# Antibody mutations against an Acinetobacter DUF4123 protein

The target is a DUF4123 domain-containing protein from Acinetobacter, possibly a single domain of it: MDILQLSKKISGEESKCNFFLLIDAAKNYTYMRHWLTLNYDRNIKYIGNLFDGTVDDSTPLEFSPLLLNLNKLNNQKFINELVIEENLGMFSILKTNLSNQELIKHFQPFLQAELPSGELALFRFYDPSVIKSLNRLLDKKNLDILLEPIDGWWYQEVSGDFKLLERI

The starting antibody Fv, numbered sequentially along each chain, is: VH: QVQLQQPGAELVQPGTSVRLSCKASGYTFTFGYMHWVKQRPGQGLEWIGEIFPYSGVTNYNEKFKTKATLTVDKSSSTAYMQLSSLTSEDSAVYYCTRYDNRNGALDYWGQGTLVTVSA VL: DIQMTQSPASLSASVGETVTITCRASGNIDDELAWYQQKQGKSPQLLVYNADSLADGVPSRFSGSESGTQYSLKINSLQPEDFGSYYCQHSYNNPLTFGSGTKLELK

Predicted complex (target, then binder):
């Protein structure tokens, strides 16, 4: 799986399936701040924020989990700017029939996890290093709910290689 | 102040190659695409291609894919375009120009290099 | 590839007149359309971006507009410095393409 190749392949094709790039922006927030400054306003309709309308919605965008609709991109210019060697391990790719807003609403209940103390904490399921362990971190009921509308989820390792999240 | 400095002219022989330079100043060279545009005498503008200096990723107009090669030297903030296998049809002014993501346009242009391919 | 059909190819006008130059895109380009001015022997200069936004330092007598896939550059009350060539260009996707140009000449 290659972000640039996939984006080029699906550009201009009618598809019943949507592909999204899930971005853990906080992993390189300095670069993401620059990239968002240059690209956000012109591309706001393609960029979703998982924190919108949640307790974390005051978080700056460069620290927020962002969702980019790859099907709707008209050119690859700002994707080429995003996918650089310093940003390896920040991304996962989602295949789903859901729209951007439907996918955000689906994910938002999973942003909170209850600690043994009873306190709520942010569950960083959008972090590729967490994604690879979802089978271990969630019980089967919650994992089935999370994955139900997701036809495929590829997480990027720090090497740049994508791995498919295996369903158990 | 954004400036793109190009040499004024190059006189070259058919069948040879030439490398055109474009030295950028007044902005962060690595974070914006550099584009190249051809204009034959008395004719319009043709887009050749673009390069993202940070990564070196290029995209070309298919018409120029085997004619032009875009590179950068990040340390000198200089973009290059090599034109190969020169013919009289390559005689033109070649501009480098900056793409500004905020406005989606080519907002600063070099003065152009006149390439003359003489028999 | 999206082609830009620009008209007219040439236009003669007097100082003080109002002129309009048009471009038609062969497909959807949203508002990702720019207009450039090129005076004889000089580099192009950006006039309008996003179809209707003036670049810095461009006089307010210039204006851009869009209707569907048709885009217009209007120049009110022409000044002597406005004569030259004008080009539209889309940046919606690759390849970027320019209109064939309009040469605006003093009548």
């Amino acid at each position: 799986m290659d972000i640039l190749q996939l984006s080029k392949k699906i550009s201009g094709e009618e598809s019943k399936c949507n592909f999204f790039l899930l971005i853990d922006a906080a992993k390189n927030y300095t670069y993401m701040r620059h990239w968002l400054t240059l690209n956000y306003d012109r591309n706001i309709k393609y960029i979703g924020n998982l924190f919108d309308g949640t307790v974390d919605d005051s978080t700056p965008l460069e620290f927020s989990p962002l969702l980019l609709n790859l099907n709707k991109l008209n050119n690859q210019k700002f994707i080429n700017e995003l996918v650089i060697e310093e940003n390896l391990g920040m991304f996962s790719i989602l295949k789903t029939n859901l729209s951007n807003q439907e996918l955000i609403k689906h994910f938002q209940p999973f942003l909170q996890a209850e600690l043994p103390s009873g306190e709520l904490a942010l569950f960083r399921f959008y972090d590729p290093s967490v994604i690879k362990s979802l089978n271990r971190l969630l019980d089967k009921k919650n994992l089935d709910i999370l994955l139900e509308p997701i036809d495929g989820w590829w997480y990027q390792e720090v090497s740049g290689d994508f791995k498919l999240l295996e369903r158990i | 102040q954004v400036q793109l400095q190009q040499p004024g002219a190059e006189l070259v022989q058919p069948g040879t190659s030439v490398r055109l330079s474009c030295k950028a100043s007044g902005y962060t060279f690595t974070f914006g695409y550099m584009h190249w545009v051809k204009q034959r005498p008395g004719q319009g503008l043709e887009w050749i291609g673009e390069i993202f200096p940070y990564s070196g990723v290029t995209n070309y107009n298919e018409k120029f894919k085997t004619k032009a090669t875009l590179t950068v030297d990040k340390s000198s903030s200089t973009a290059y375009m090599q034109l190969s296998s020169l013919t009289s049809e390559d005689s033109a002014v070649y501009y480098c120009t900056r793409y500004d993501n905020r406005n989606g346009a080519l907002d600063y242009w070099g003065q152009g290099t006149l390439v003359t391919v003489s028999a | 590839d999206i082609q830009m059909t620009q008209s007219p190819a040439s236009l003669s006008a007097s100082v003080g007149e109002t002129v309009t130059i048009t471009c038609r895109a062969s497909g959807n380009i949203d508002d990702e359309l720019a207009w450039y001015q090129q005076k004889q022997g000089k580099s192009p200069q950006l006039l309008v971006y996003n179809a209707d936004s003036l670049a810095d330092g461009v006089p307010s007598r210039f204006s851009g507009s869009e209707s569907g896939t048709q885009y217009s550059l209007k120049i009110n009350s022409l000044q002597p410095e406005d004569f030259g060539s004008y080009y539209c260009q889309h940046s919606y996707n690759n390849p970027l393409t320019f209109g064939s140009g309009t040469k605006l000449e003093l009548k």

All structures and binding effects here are computed estimates, and none has been tested by experiment.

## The aromatic and charged residues of CDR-H3 and CDR-H2

VH Tyr99, in CDR-H3, packs against target Lys77. Can histidine take its place?

Result: Predicted affinity decreases sharply, and no reliable binding pose emerges. The smaller, more polar ring may cover the lysine's hydrocarbon stem less well.

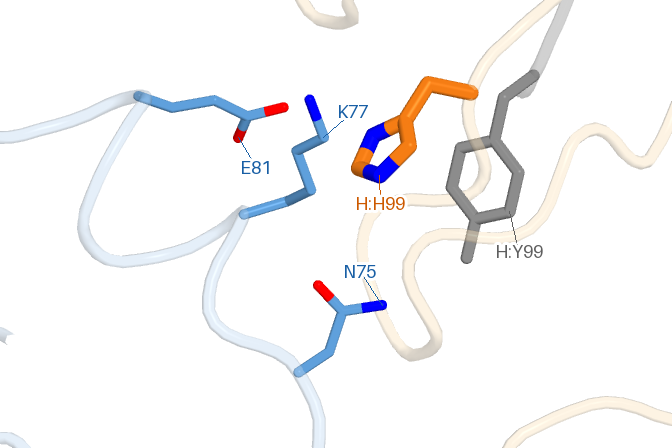
Histidine (orange) in place of VH Tyr99 (gray), with target Asn75, Lys77 and Glu81 (blue). Throughout, dashed lines are the polar contacts of just the one model drawn; some don't hold up in repeat predictions, and the text doesn't count them.

In the same loop, VH Arg102 rests on target Leu38. What happens with aspartate in its place?

Result: This design is a far poorer predicted binder, with an uncertain pose. Aspartate reverses the charge and probably lacks the reach to lie along the leucine.

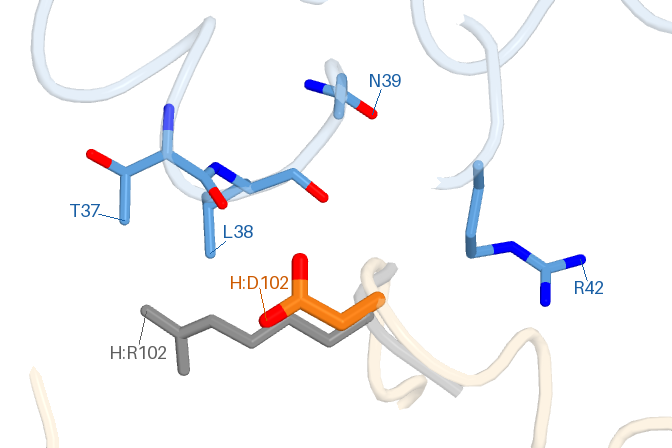
Aspartate in place of VH Arg102, overlaid on the parent's pose, with target Thr37, Leu38, Asn39 and Arg42.

What about lysine in place of VH Arg102, another long, positive side chain to meet target Leu38?

Result: It too underperforms badly in silico and finds no dependable pose. Positive charge alone seems insufficient, so arginine's flat guanidinium group may matter.

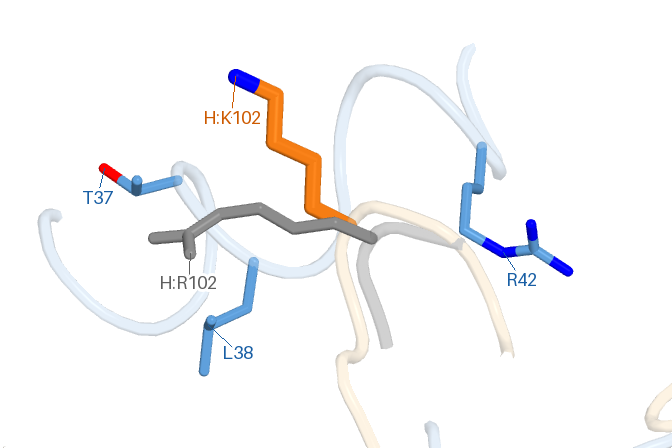
Lysine in place of VH Arg102, with target Thr37, Leu38 and Arg42.

VH Phe52, in CDR-H2, packs against target Glu81. How does arginine fare in its place?

Result: The predicted effect is strongly negative, and the complex cannot be modeled with confidence. Although arginine could pair with glutamate, this spot may need the ring's flat, nonpolar surface. The starting design remains the parent.

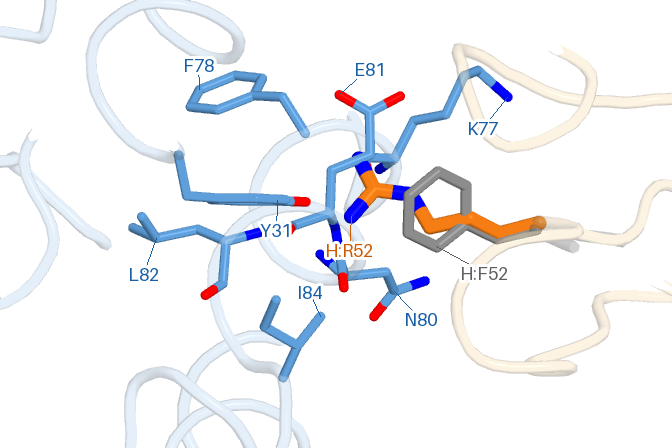
Arginine in place of VH Phe52, overlaid on the parent's pose, with target residues including Lys77, Asn80, Glu81 and Ile84.

## Around target Arg42, Lys77 and Glu81

VH Asn103 (CDR-H3) only grazes target Arg42, and VL Leu96 (CDR-L3) has no lasting target contact. What follows from leucine in place of Asn103 together with glutamate in place of Leu96?

Result: Predicted affinity increases, and both mutations enter the parent. The VH Leu103 backbone hydrogen-bonds to target Arg42, VL Glu96 forms a salt bridge with target Lys77, and VH Phe52 gains packing on target Asn80. A second acidic partner for the lysine, alongside VH Glu50, is a plausible benefit, but neither mutation is tested alone.

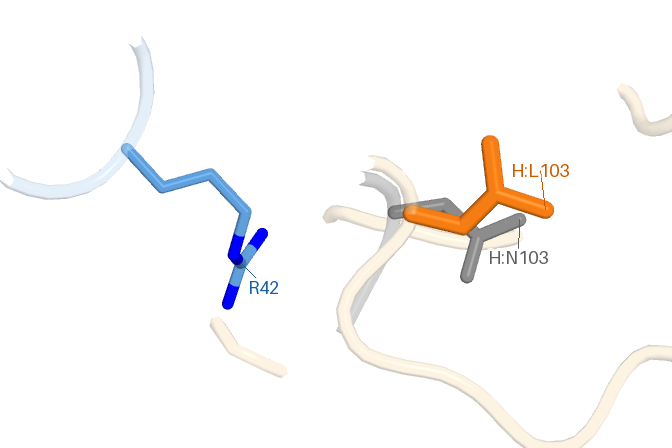
Leucine in place of VH Asn103, with target Arg42.

VH Tyr33, in CDR-H1, packs on target Lys77 and Glu81 and hydrogen-bonds to target Asn80. What does tryptophan do in its place?

Result: The design outperforms the parent in silico and replaces it. Tryptophan packs on all three residues and hydrogen-bonds to Glu81, so its broader ring may suit this helical surface. Elsewhere, VH Tyr54 gains packing on target Tyr31 but loses its hydrogen bond to target Glu86. The VL Ser91 backbone bonds to target Asn75, and VH Phe52 leaves target Asn80.

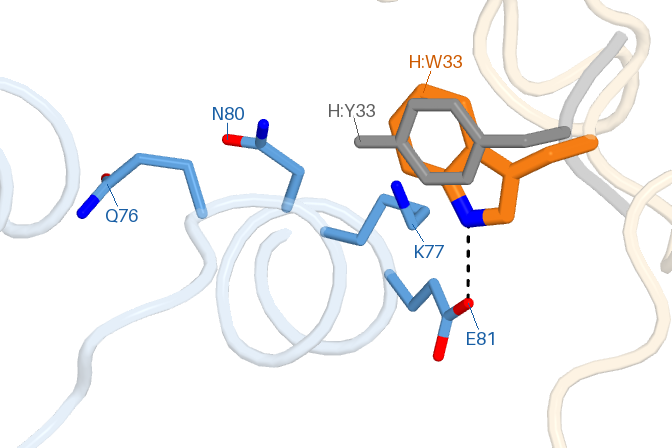
Tryptophan in place of VH Tyr33, with target Gln76, Lys77, Asn80 and Glu81.

## The asparagines of CDR-L3 and CDR-H3

VL Asn93 lightly brushes the target's loop residues Asn74 and Asn75. Does threonine in its place make a difference?

Result: Predicted affinity decreases. Threonine keeps only a faint contact with Asn74, and such marginal contacts do not explain the loss.

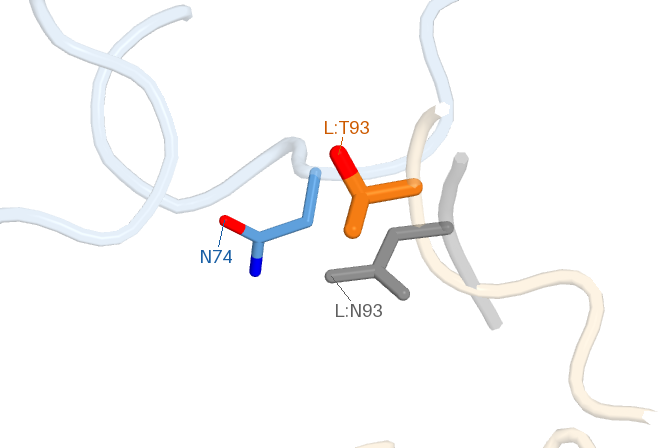
Threonine in place of VL Asn93, with target Asn74.

VH Asn101 packs on target Leu38 and hydrogen-bonds to target Asn39 and Glu81, while its backbone bonds to target Arg42. Can serine stand in for it?

Result: Serine makes a poorer predicted binder. The packing and backbone bond survive, but the bonds to Asn39 and Glu81 vanish, as does a salt bridge between VL Asp30 and target Lys45. Serine is probably too short to link the partners that the amide reaches.

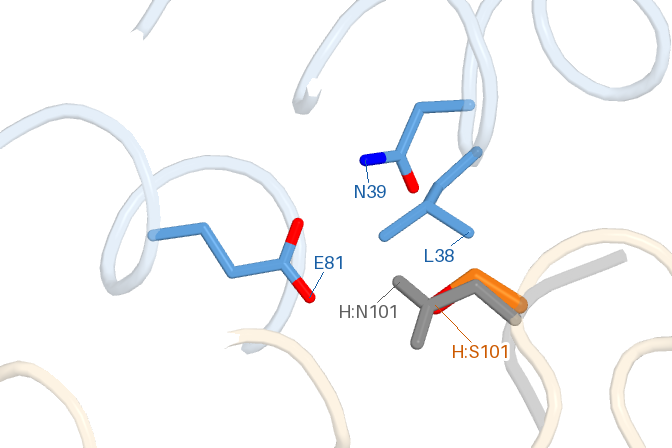
Serine in place of VH Asn101, with target Leu38, Asn39 and Glu81.

## The heavy-chain rings and their neighbors

VH Phe31, in CDR-H1, lies against target Tyr31 and His34, while VH Trp33 covers target Lys77, Asn80 and Glu81. What if leucine replaces Phe31 and tyrosine replaces Trp33?

Result: The predicted effect is negative. Leucine keeps the same partners, while tyrosine packs on Lys77 and Glu81 and hydrogen-bonds to Asn80. VH Tyr54 regains its bond to target Glu86, but VH Glu50, Tyr54 and Val57 lose packing on target Lys77, Tyr31 and Asn80, respectively. Smaller side chains may loosen the fit, though their separate roles are unresolved.

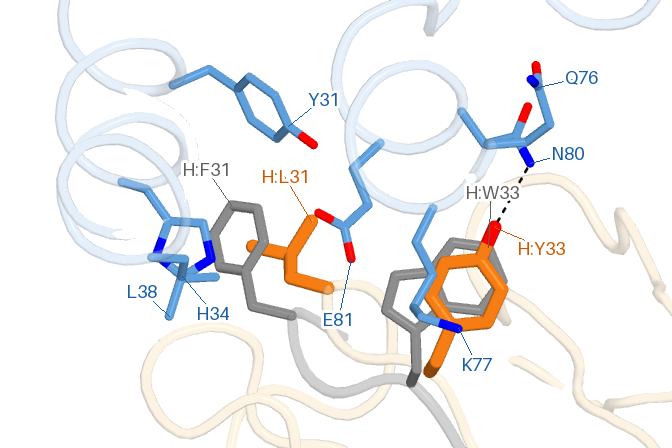
Leucine in place of VH Phe31 and tyrosine in place of VH Trp33, with target residues including Tyr31, His34, Lys77, Asn80 and Glu81.

VH Tyr99 still packs against target Lys77. How does valine do in its place?

Result: Predicted affinity decreases steeply. Valine makes no persistent target contact, and VL Asp30, Ser91 and Tyr92 lose interactions with target Lys45, Asn75 and Asn74, respectively. Taken with the histidine design, this suggests that tyrosine's large ring helps seat the wider interface.

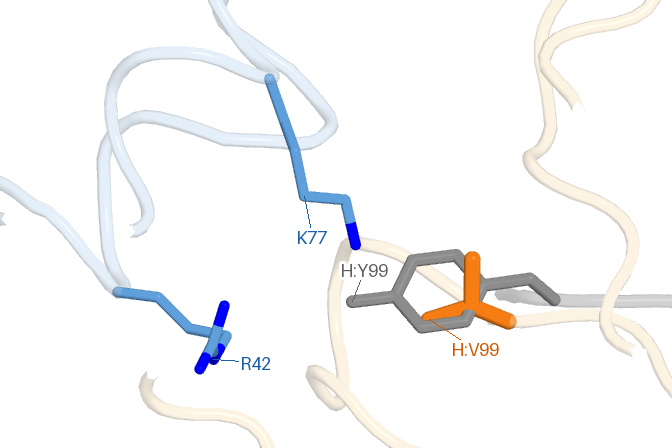
Valine in place of VH Tyr99, with target Arg42 and Lys77.

VH Phe31 packs on target Tyr31 and His34, and VL Glu32, in CDR-L1, forms a salt bridge with target Arg42. What happens with histidine in place of each?

Result: The pair underperforms in silico. VH His31 holds only target His34, while VL His32 merely skims target Arg42 and Asn74. The lost packing, the lost salt bridge or both could be responsible.

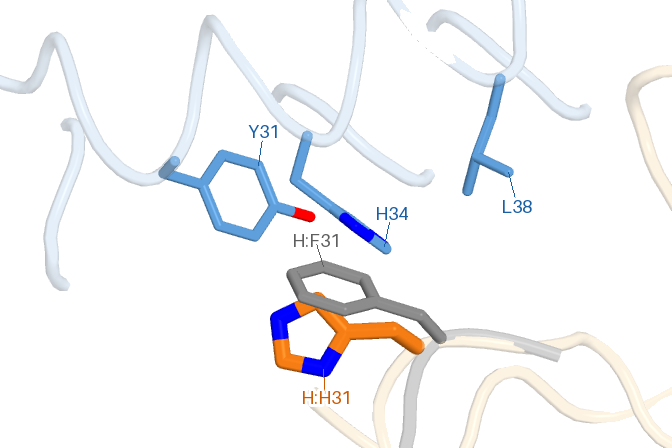
Histidine in place of VH Phe31, with target Tyr31, His34 and Leu38.

VH Gly32, between the aromatic residues of CDR-H1, has no stable contact with the target. What comes of tyrosine in its place?

Result: This is a better predicted binder and becomes the parent. The ring packs on target Leu38, probably covering nonpolar surface that glycine cannot reach. The gain comes despite the loss of the salt bridge between VL Asp30 and target Lys45.

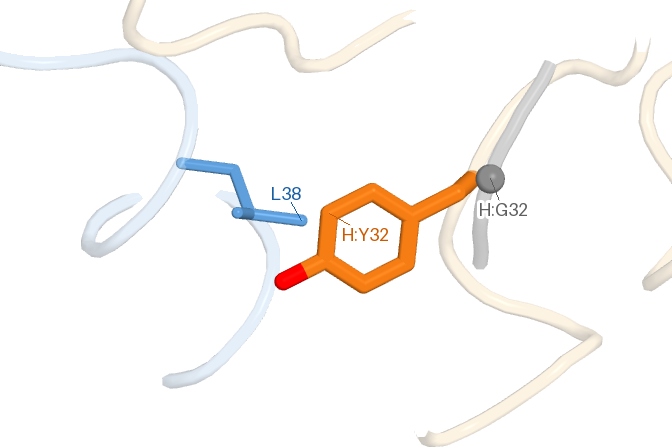
Tyrosine in place of VH Gly32, with target Leu38.

## CDR-L1 and CDR-H1

VL Asp30 now makes only glancing contact with target Tyr46. What does glutamate do in its place?

Result: Predicted affinity is essentially unchanged, and the parent stays. The longer side chain forms a salt bridge with target Lys45 and a hydrogen bond to Tyr46. These bonds may do little more than replace interactions with water.

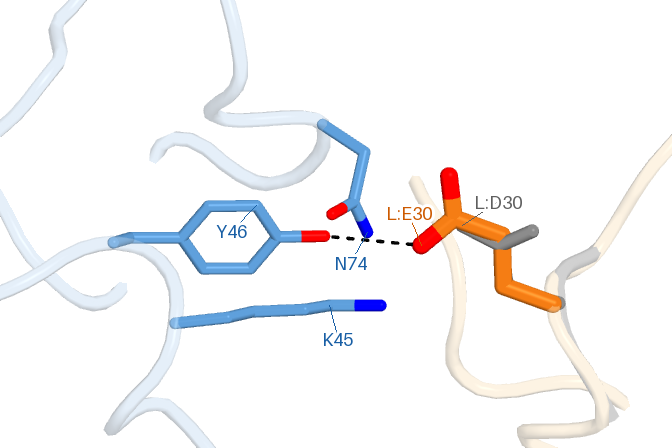
Glutamate in place of VL Asp30, with target Lys45, Tyr46 and Asn74.

VH Trp33 spans target Lys77, Asn80 and Glu81, while VL Glu32 pairs with target Arg42 and hydrogen-bonds to target Asn74. What about tyrosine in place of Trp33 together with aspartate in place of Glu32?

Result: The predicted effect is about neutral, so neither mutation is kept. Aspartate retains the salt bridge but not the bond to Asn74. Tyrosine packs on Lys77 and Glu81 and bonds to Asn80, and VH Tyr54 again bonds to target Glu86. Tryptophan's earlier advantage may depend on its surroundings, or the two mutations may offset each other.

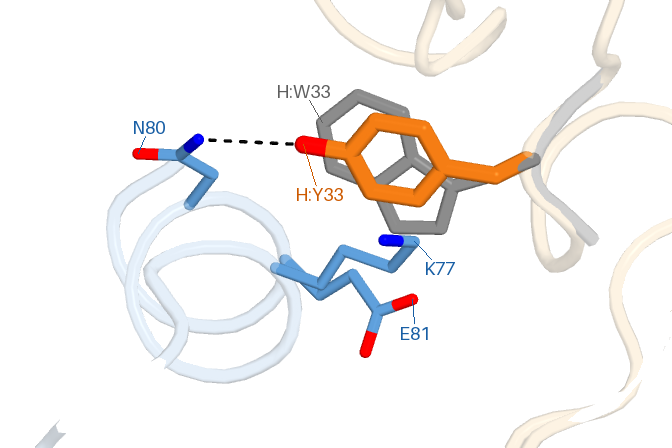
Tyrosine in place of VH Trp33, with target Lys77, Asn80 and Glu81.

## What the target wants from a binder

The best design carries VH Tyr32, Trp33 and Leu103 with VL Glu96. It is a far better predicted binder than the starting antibody, and its interface is modeled with confidence.

Its sequence is: VH: QVQLQQPGAELVQPGTSVRLSCKASGYTFTFYWMHWVKQRPGQGLEWIGEIFPYSGVTNYNEKFKTKATLTVDKSSSTAYMQLSSLTSEDSAVYYCTRYDNRLGALDYWGQGTLVTVSA VL: DIQMTQSPASLSASVGETVTITCRASGNIDDELAWYQQKQGKSPQLLVYNADSLADGVPSRFSGSESGTQYSLKINSLQPEDFGSYYCQHSYNNPETFGSGTKLELK

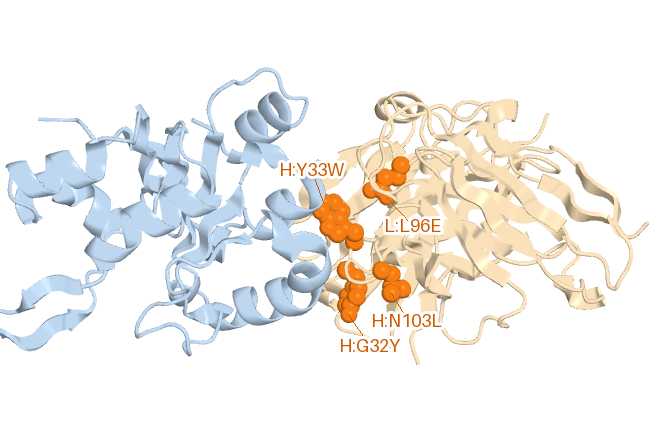
The final complex, with the target in pale blue, the antibody in pale orange and the mutated side chains as orange spheres.

The predictions favor aromatic rings against the target's helices: VH Tyr99 on Lys77, VH Phe52 on Glu81, VH Tyr32 on Leu38, and VH Trp33 across Lys77, Asn80 and Glu81, although tyrosine can serve at that last position in some settings. They also favor keeping VH Arg102 against target Leu38 and the VH Asn101 amide between target Asn39 and Glu81.

The best design meets the target's positive charges with acids, placing VH Glu50 and VL Glu96 at Lys77 and VL Glu32 at Arg42. It also keeps VH Phe31 on target Tyr31 and His34. The individual contributions of these residues remain untested.

The predictions argue against shrinking VH Tyr99 or Asn101, exchanging VH Arg102 even for lysine, trading VH Phe52 for arginine, or putting threonine in place of VL Asn93. Extra polar bonds to target Lys45 and Tyr46 bring no clear predicted gain.